Designing a minibinder against an ArnR1-like winged helix-turn-helix protein

The target is an ArnR1-like winged helix-turn-helix domain-containing protein from Methanobrevibacter.

Target sequence, possibly a single domain: MKAVSYIKRSNNRYVLVMNMNGKFKMPSEIASEMDLRINQISAVLSDLKKEDIVTCINEEEKVGRLYKLTDKGLEAYKVIKTNEEIQ

Starting binder: NKIRERLKEIVERDFVEIQRKLGIKNKRRIARIFAKVYNYILDQDEETLRKIERKTSKSNPSQQGIDILKMIKRLGGVSEEEIDELLRVYREVL

Backbone model:
Amino acid sequence: MKAVSYIKRSNNRYVLVMNMNGKFKMPSEIASEMDLRINQISAVLSDLKKEDIVTCINEEEKVGRLYKLTDKGLEAYKVIKTNEEIQ
Amino acid sequence: NKIRERLKEIVERDFVEIQRKLGIKNKRRIARIFAKVYNYILDQDEETLRKIERKTSKSNPSQQGIDILKMIKRLGGVSEEEIDELLRVYREVL
């Protein structure tokens, strides 16, 4: 599945990816930024992780996990951002 | 940029190692500070990254993170209080 299409088909996936903007963030930060509950963010991150769009750099930890875009995710983010700027 | 990627790798390596040794409440607070440090490195121009890299030990991996943090503190990119807490953690667990 093309990452751009997968991201754009869900508002939550889209907003999360665009807010990541190449940075490291904790799920609690993402939840606060999106005004969503933590379990909703966990579900969105899980979906994006399955598609190799995001990754957790400290997976074995239960607390203090940090997420970032993978290379695939960052590439998709740049395509989306560029296309929106043209429009 | 190879310098940016190198500095990111050092900070990421140290974060994972330290995170493993921390108590639960400290894990969340320290992760937030590491994210600020990592995000600061992402935002800097090449000139600033070269300044940091020049001050980073070439021979002692355990000193590299400390050198990066001290330079970021000097440059004012992350609050001195947060950097000092992270430096204290480095001394205690690494």

All structures and binding outcomes here are computational predictions, and none has been measured.

1. What happens when the binder's second helix takes the edits A31→W/A35→M? Result: The candidate underperforms the starting design in silico by a wide margin. Both alanines rest against target L66, and A31 also meets target G64. The variant cannot be placed reliably, perhaps because larger side chains do not fit, though neither edit can be blamed individually.

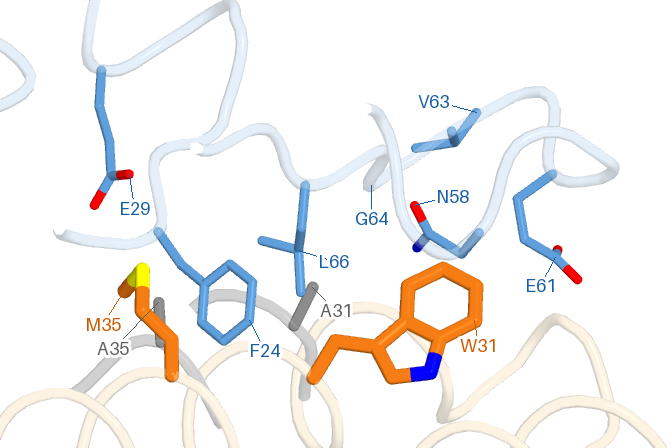
A31→W/A35→M near target G64 and L66, with old side chains gray, new ones orange and target residues blue. Each close-up shows one of several predicted models, with close polar atoms joined by dashes; only those that persist from model to model count as bonds in the text.

2. How does R20→E, in the first helix, fare? Result: It underperforms in silico. Binder R20 forms a salt bridge with target E60, and its backbone hydrogen-bonds to target E61. No dependable pose emerges with glutamate, which would plausibly be repelled by this acidic loop.

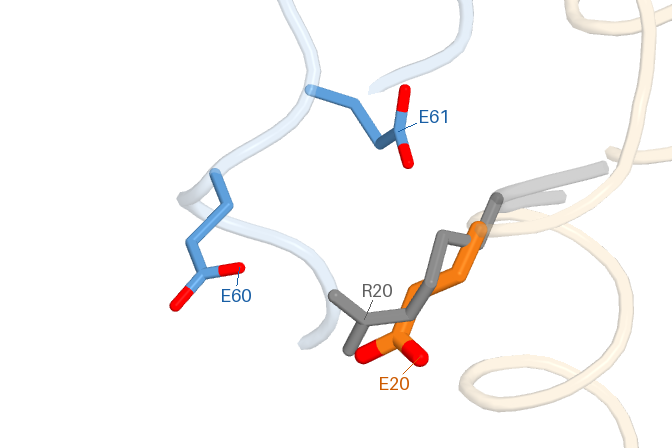
R20→E beside target E60 and E61.

3. What does R32→K do in the second helix? Result: Predicted performance is about level, and the running best stays. Binder R32 only grazes target M26 and E29. Lysine keeps the charge and settles against M26, while binder R20 adds packing with target E60 and binder R28 hydrogen-bonds to target S28, all without evident benefit.

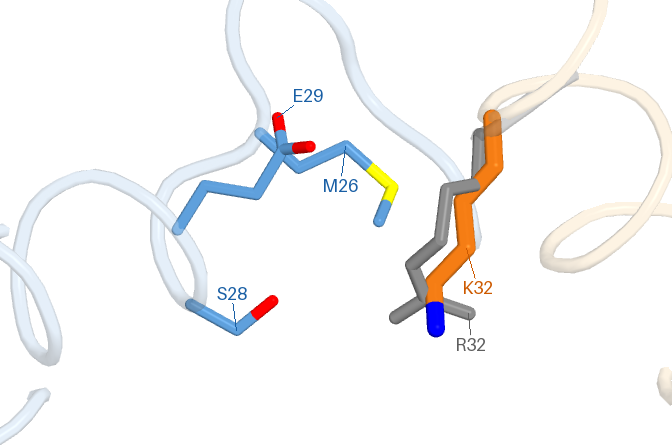
R32→K with target M26, S28 and E29.

4. And R32→F at the same position? Result: This candidate underperforms in silico. Phenylalanine also lies against target M26, and binder Y38 gains target I57 and L66, so the contacts do not explain the decline. Since lysine is tolerated, a positive charge near target E29 may matter.

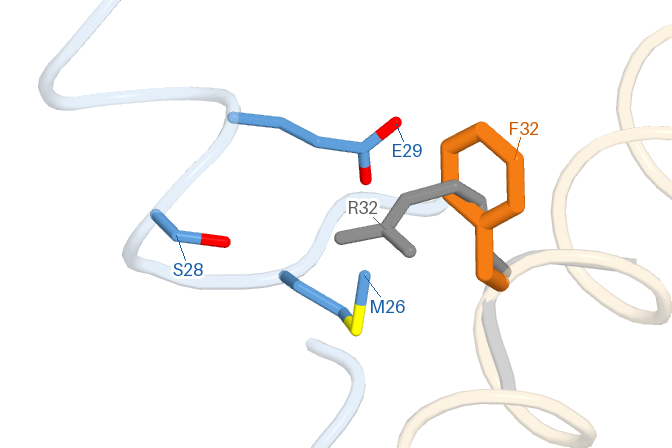
R32→F with target M26, S28 and E29.

5. What comes of E12→Q/I24→G? Result: In silico, the pair underperforms the running best. Binder E12, in the first helix, leans on target I57 and pairs with target K68, while binder I24, in the second, brushes target V63. The variant's pose is uncertain. Glutamine cannot make the salt bridge and glycine may loosen the helix, so either could be responsible.

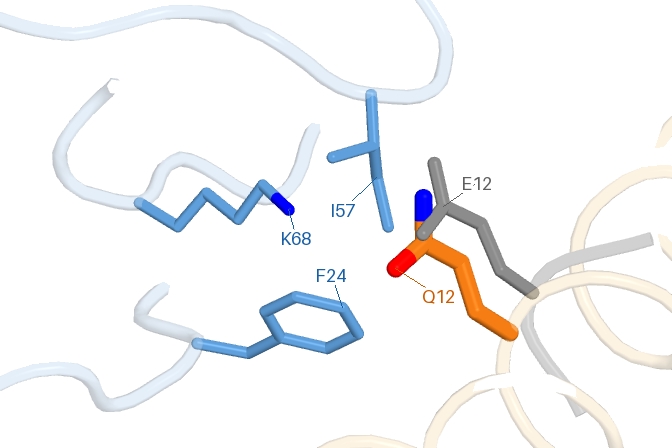
E12→Q with target F24, I57 and K68.

6. How does the second helix respond to N39→F? Result: The candidate underperforms heavily in silico. Binder N39 sits against target K23 and hydrogen-bonds to the backbone of target F24. A phenylalanine side chain is bulkier and cannot make that bond, which may be why no convincing complex is predicted.

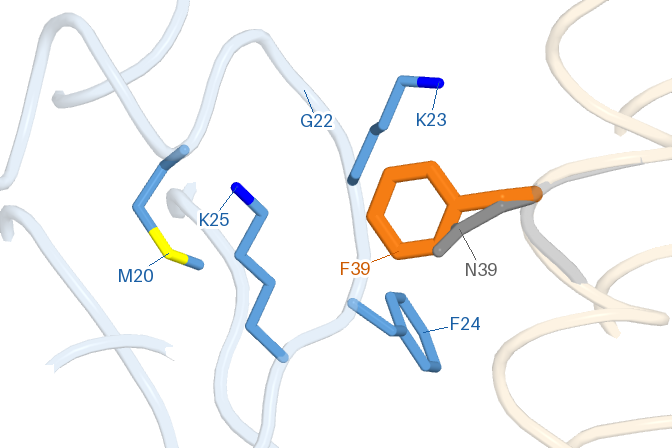
N39→F laid onto the earlier pose, near target G22, K23 and F24.

7. What about R20→M/N39→W? Result: This pair also underperforms by a large margin in silico, with no trustworthy pose. Methionine gives up the charge that pairs with target E60, and tryptophan replaces the small amide at the backbone of target F24. The outcome fits the earlier edits at both positions, without showing which matters more.

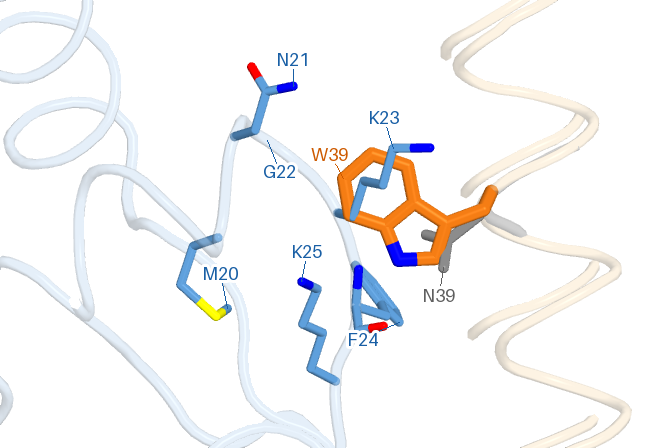
N39→W laid onto the earlier pose, near target K23, F24 and K25.

8. Where does R28→S/A31→V leave the design? Result: It underperforms in silico, and its placement is unresolved. In the second helix, binder R28 reaches target M26 and V63, and binder A31 nestles against target G64 and L66. Serine may be too short or branched valine too crowded; their effects are not separated.

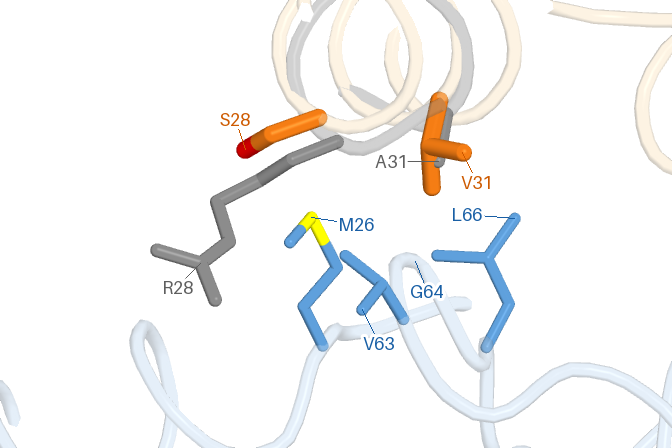
R28→S/A31→V laid onto the earlier pose, with target M26, V63, G64 and L66.

9. What is the effect of R28→F? Result: The candidate underperforms the running best in silico. The ring keeps arginine's contact with target M26 but loses target V63. A rigid aromatic group may suit this space less well than a flexible, charged chain.

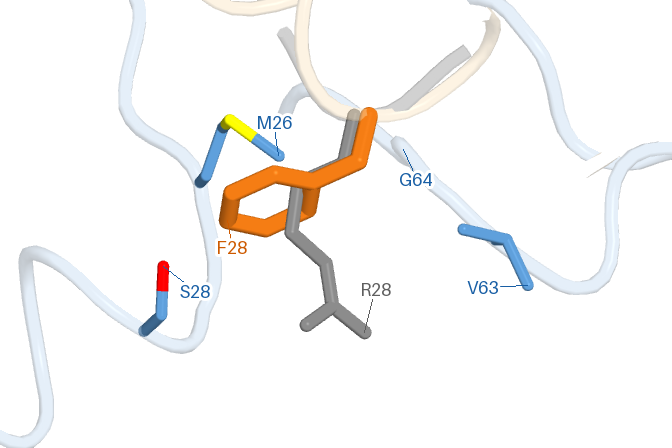
R28→F with target M26, V63 and G64.

10. How does R28→T/A35→Q compare? Result: The two designs roughly tie in silico, so neither edit is kept. Binder T28 holds target M26 and trades target V63 for a hydrogen bond to the backbone of target G64. Binder Q35 retains target L66, adds packing and a backbone hydrogen bond with target F24, and bonds to target E29. Position 35 can evidently hold more than alanine here, but the added bonds bring no net gain.

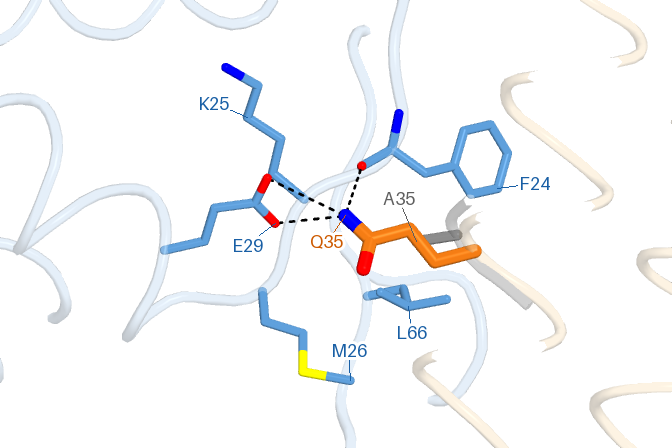
A35→Q with target F24, E29 and L66.

11. What does I24→G do alone? Result: It underperforms in silico, leaving no reliable pose. Binder I24 has only a glancing contact with target V63, so the cost may come from glycine destabilizing the helix. This edit could suffice to explain candidate 5, which leaves the effect of E12→Q unknown.

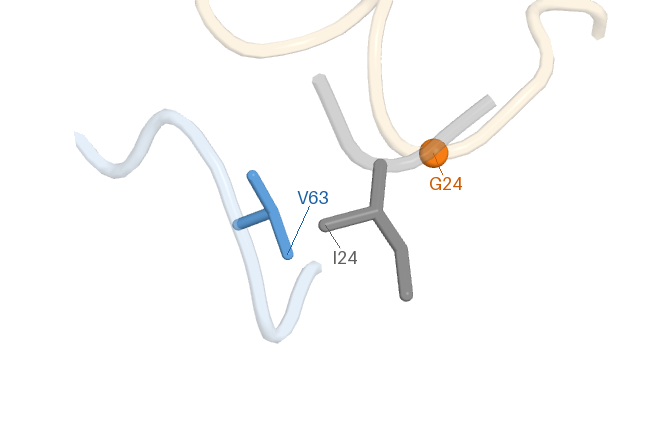
I24→G beside target V63.

12. How does K27→R, in the second helix, turn out? Result: In silico it underperforms severely. Binder K27 lies along target E61 and V63 and forms a salt bridge with E61. Arginine preserves the charge, yet no credible pose is found, suggesting that lysine's slimmer shape matters too.

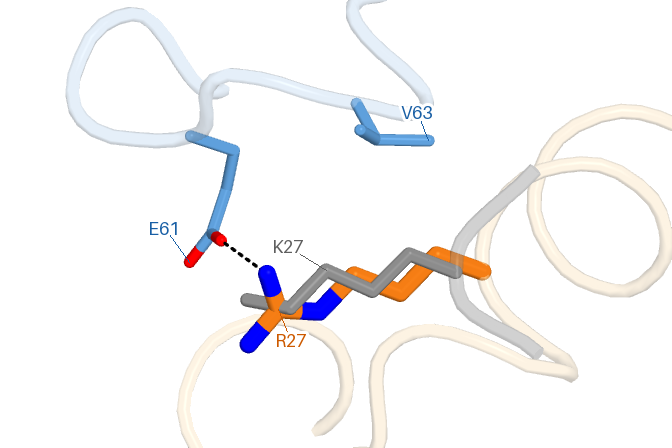
K27→R with target E61 and V63.

13. What follows from K8→I in the first helix? Result: The candidate outperforms in silico and becomes the running best. Binder K8 has no persistent target contact, whereas isoleucine lightly meets target F24. Binder L42 also gains F24, and binder Y38 gains target I57 and L66. Replacing a charge with hydrocarbon may help a hydrophobic cluster close around the F24 ring.

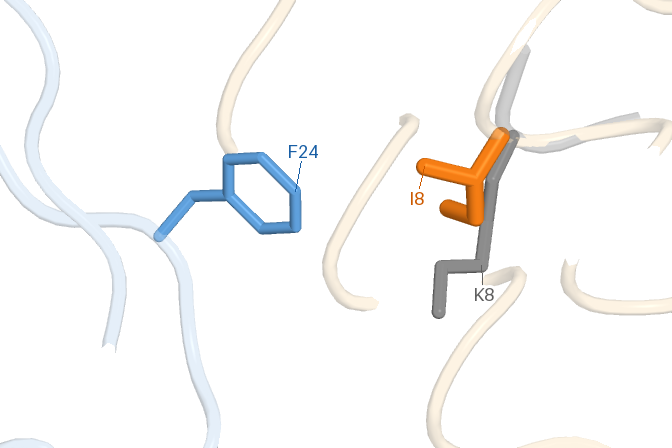
K8→I beside target F24.

14. With I8 in place, what does K27→E do? Result: It underperforms drastically in silico, and the complex cannot be modelled with confidence. Glutamate puts a negative charge where lysine pairs with target E61, probably turning attraction into repulsion.

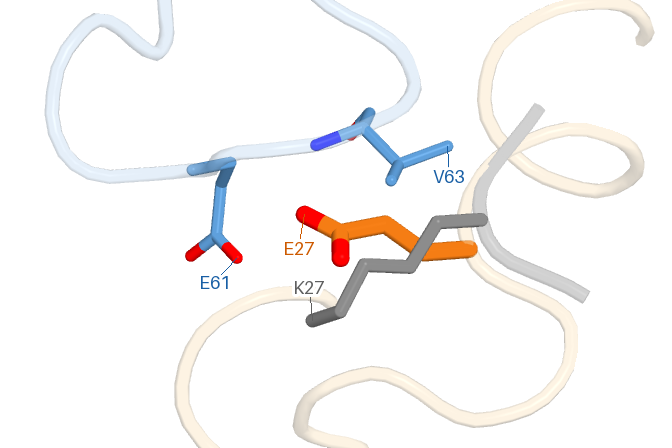
K27→E with target E61 and V63.

15. And the combination K27→R/D43→E? Result: It too underperforms by a wide margin in silico. Binder R27 still bridges to target E61 and touches target V63, and binder E43, further along the second helix, keeps aspartate's salt bridge with target K23. Binder Q19 gains a hydrogen bond to target N58, while binder R20 loses its backbone bond to target E61. These shifts hardly explain so large a drop, but candidate 12 makes arginine the likelier cause.

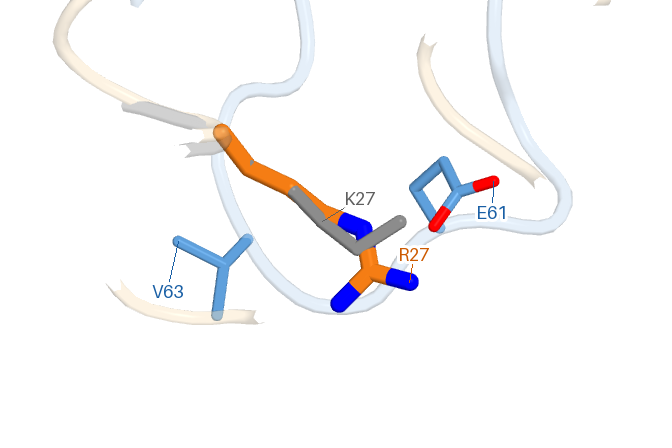
K27→R with target E61 and V63, in the candidate that also carries D43→E.

16. What does F15→I/R28→T bring? Result: The pair outperforms in silico, and both edits join the running best. In the first helix, binder F15 presses against target I57, N58 and L66, which isoleucine merely skims. Binder T28 keeps target M26 but not V63. Binder V16 and Q19 now engage target N58, by packing and a hydrogen bond respectively, though binder R20 loses its backbone bond to target E61. Smaller side chains may let the helices seat better, but neither edit is tested alone.

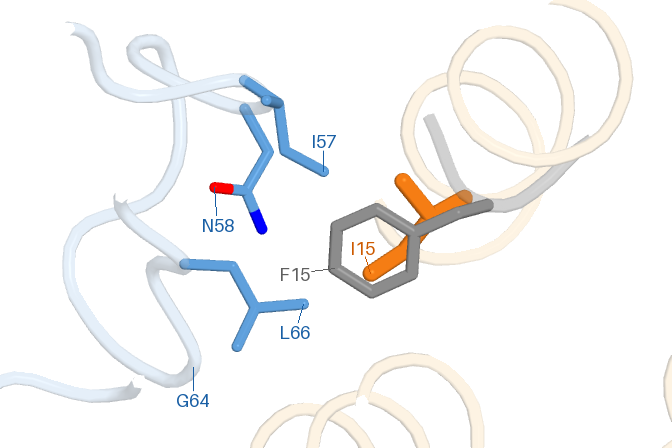
F15→I with target I57, N58 and L66.

17. How is E12→W received? Result: The candidate underperforms sharply in silico. Binder E12 now rests on target F24 and I57 while bridging to target K68. Tryptophan touches the same residues without the salt bridge, and the pose moves. Binder I15, T28 and A35 gain contacts, but binder V16 and Q19 lose target N58, and Q19 loses target E61. Both the added bulk and the missing charge may contribute.

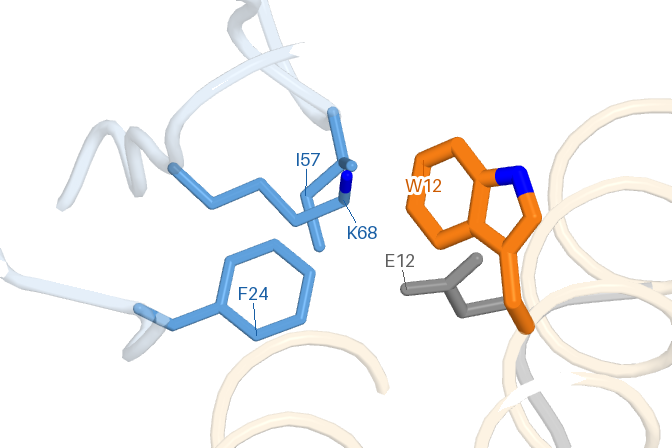
E12→W with target F24, I57 and K68, the old binder laid onto the new pose.

18. What happens with I8→Y? Result: In silico, it underperforms the running best by a long way. Binder I8 by now sits against target F24, but tyrosine makes no lasting target contact. Binder L42 swaps F24 for target K23, binder A35 loses target L66, and binder D43 loses its salt bridge to K23. The larger, more polar ring seems to unsettle the cluster around F24.

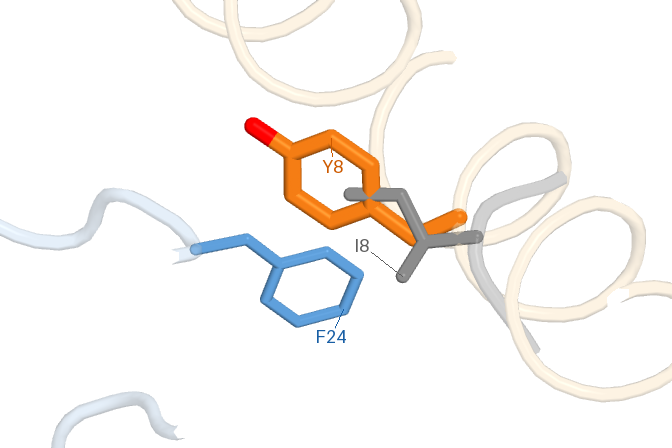
I8→Y beside target F24.

19. What does Y38→L do in the second helix? Result: It outperforms in silico and is carried forward. Binder Y38 touches target F24, I57 and L66, whereas leucine touches only F24. The shrinking contacts do not themselves explain the gain; a compact, nonpolar side chain may simply fit this hydrophobic patch more comfortably.

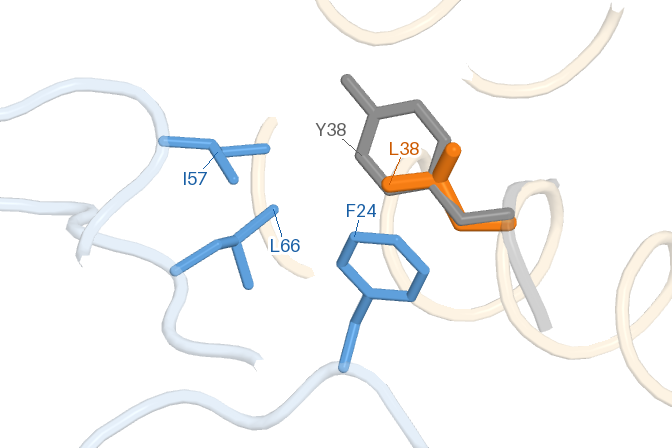
Y38→L with target F24, I57 and L66.

Candidate 19 is the best overall. It carries K8→I/F15→I/R28→T/Y38→L, has a confidently modelled interface, and far outperforms the starting design in silico.

Final binder: NKIRERLIEIVERDIVEIQRKLGIKNKTRIARIFAKVLNYILDQDEETLRKIERKTSKSNPSQQGIDILKMIKRLGGVSEEEIDELLRVYREVL

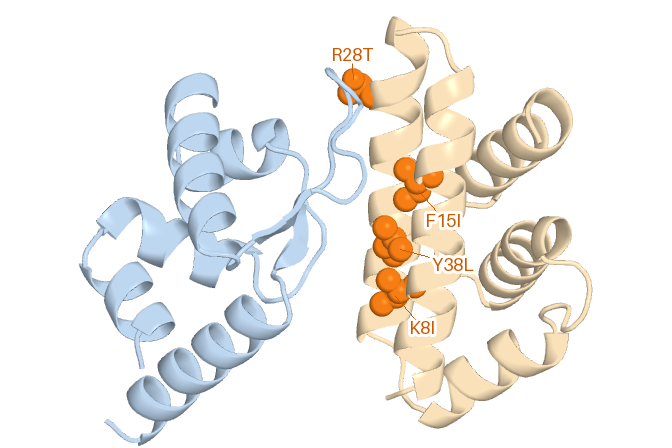
The final complex, with the target pale blue, the binder pale orange and side chains that differ from the start shown as orange spheres.

What does this target want from a binder? Around target F24, the predictions favor medium-sized aliphatic side chains, supplied by binder I8, L38 and L42. They also favor keeping a small polar amide, binder N39, for the F24 backbone. Alanines at binder positions 31 and 35 suit the surface at target G64 and L66, although glutamine at 35 is tolerated alongside T28. Binder I15 and T28 are favored as a pair, with T28 against target M26, binder V16 against target N58, and binder Q19 hydrogen-bonding to N58 and the G64 backbone.

The favored design also matches the target's charges: binder R20 faces target E60, binder K27 faces target E61, and acidic binder E12 and D43 face target K68 and K23. Position 27 appears to need lysine specifically, while position 32 accepts lysine or arginine. The predictions discourage acids at binder positions 20 and 27, glycine at 24, and the aromatic replacements tried at 8, 12, 28, 32 and 39. Overall, they favor close fit and complementary charge over added bulk or extra contacts.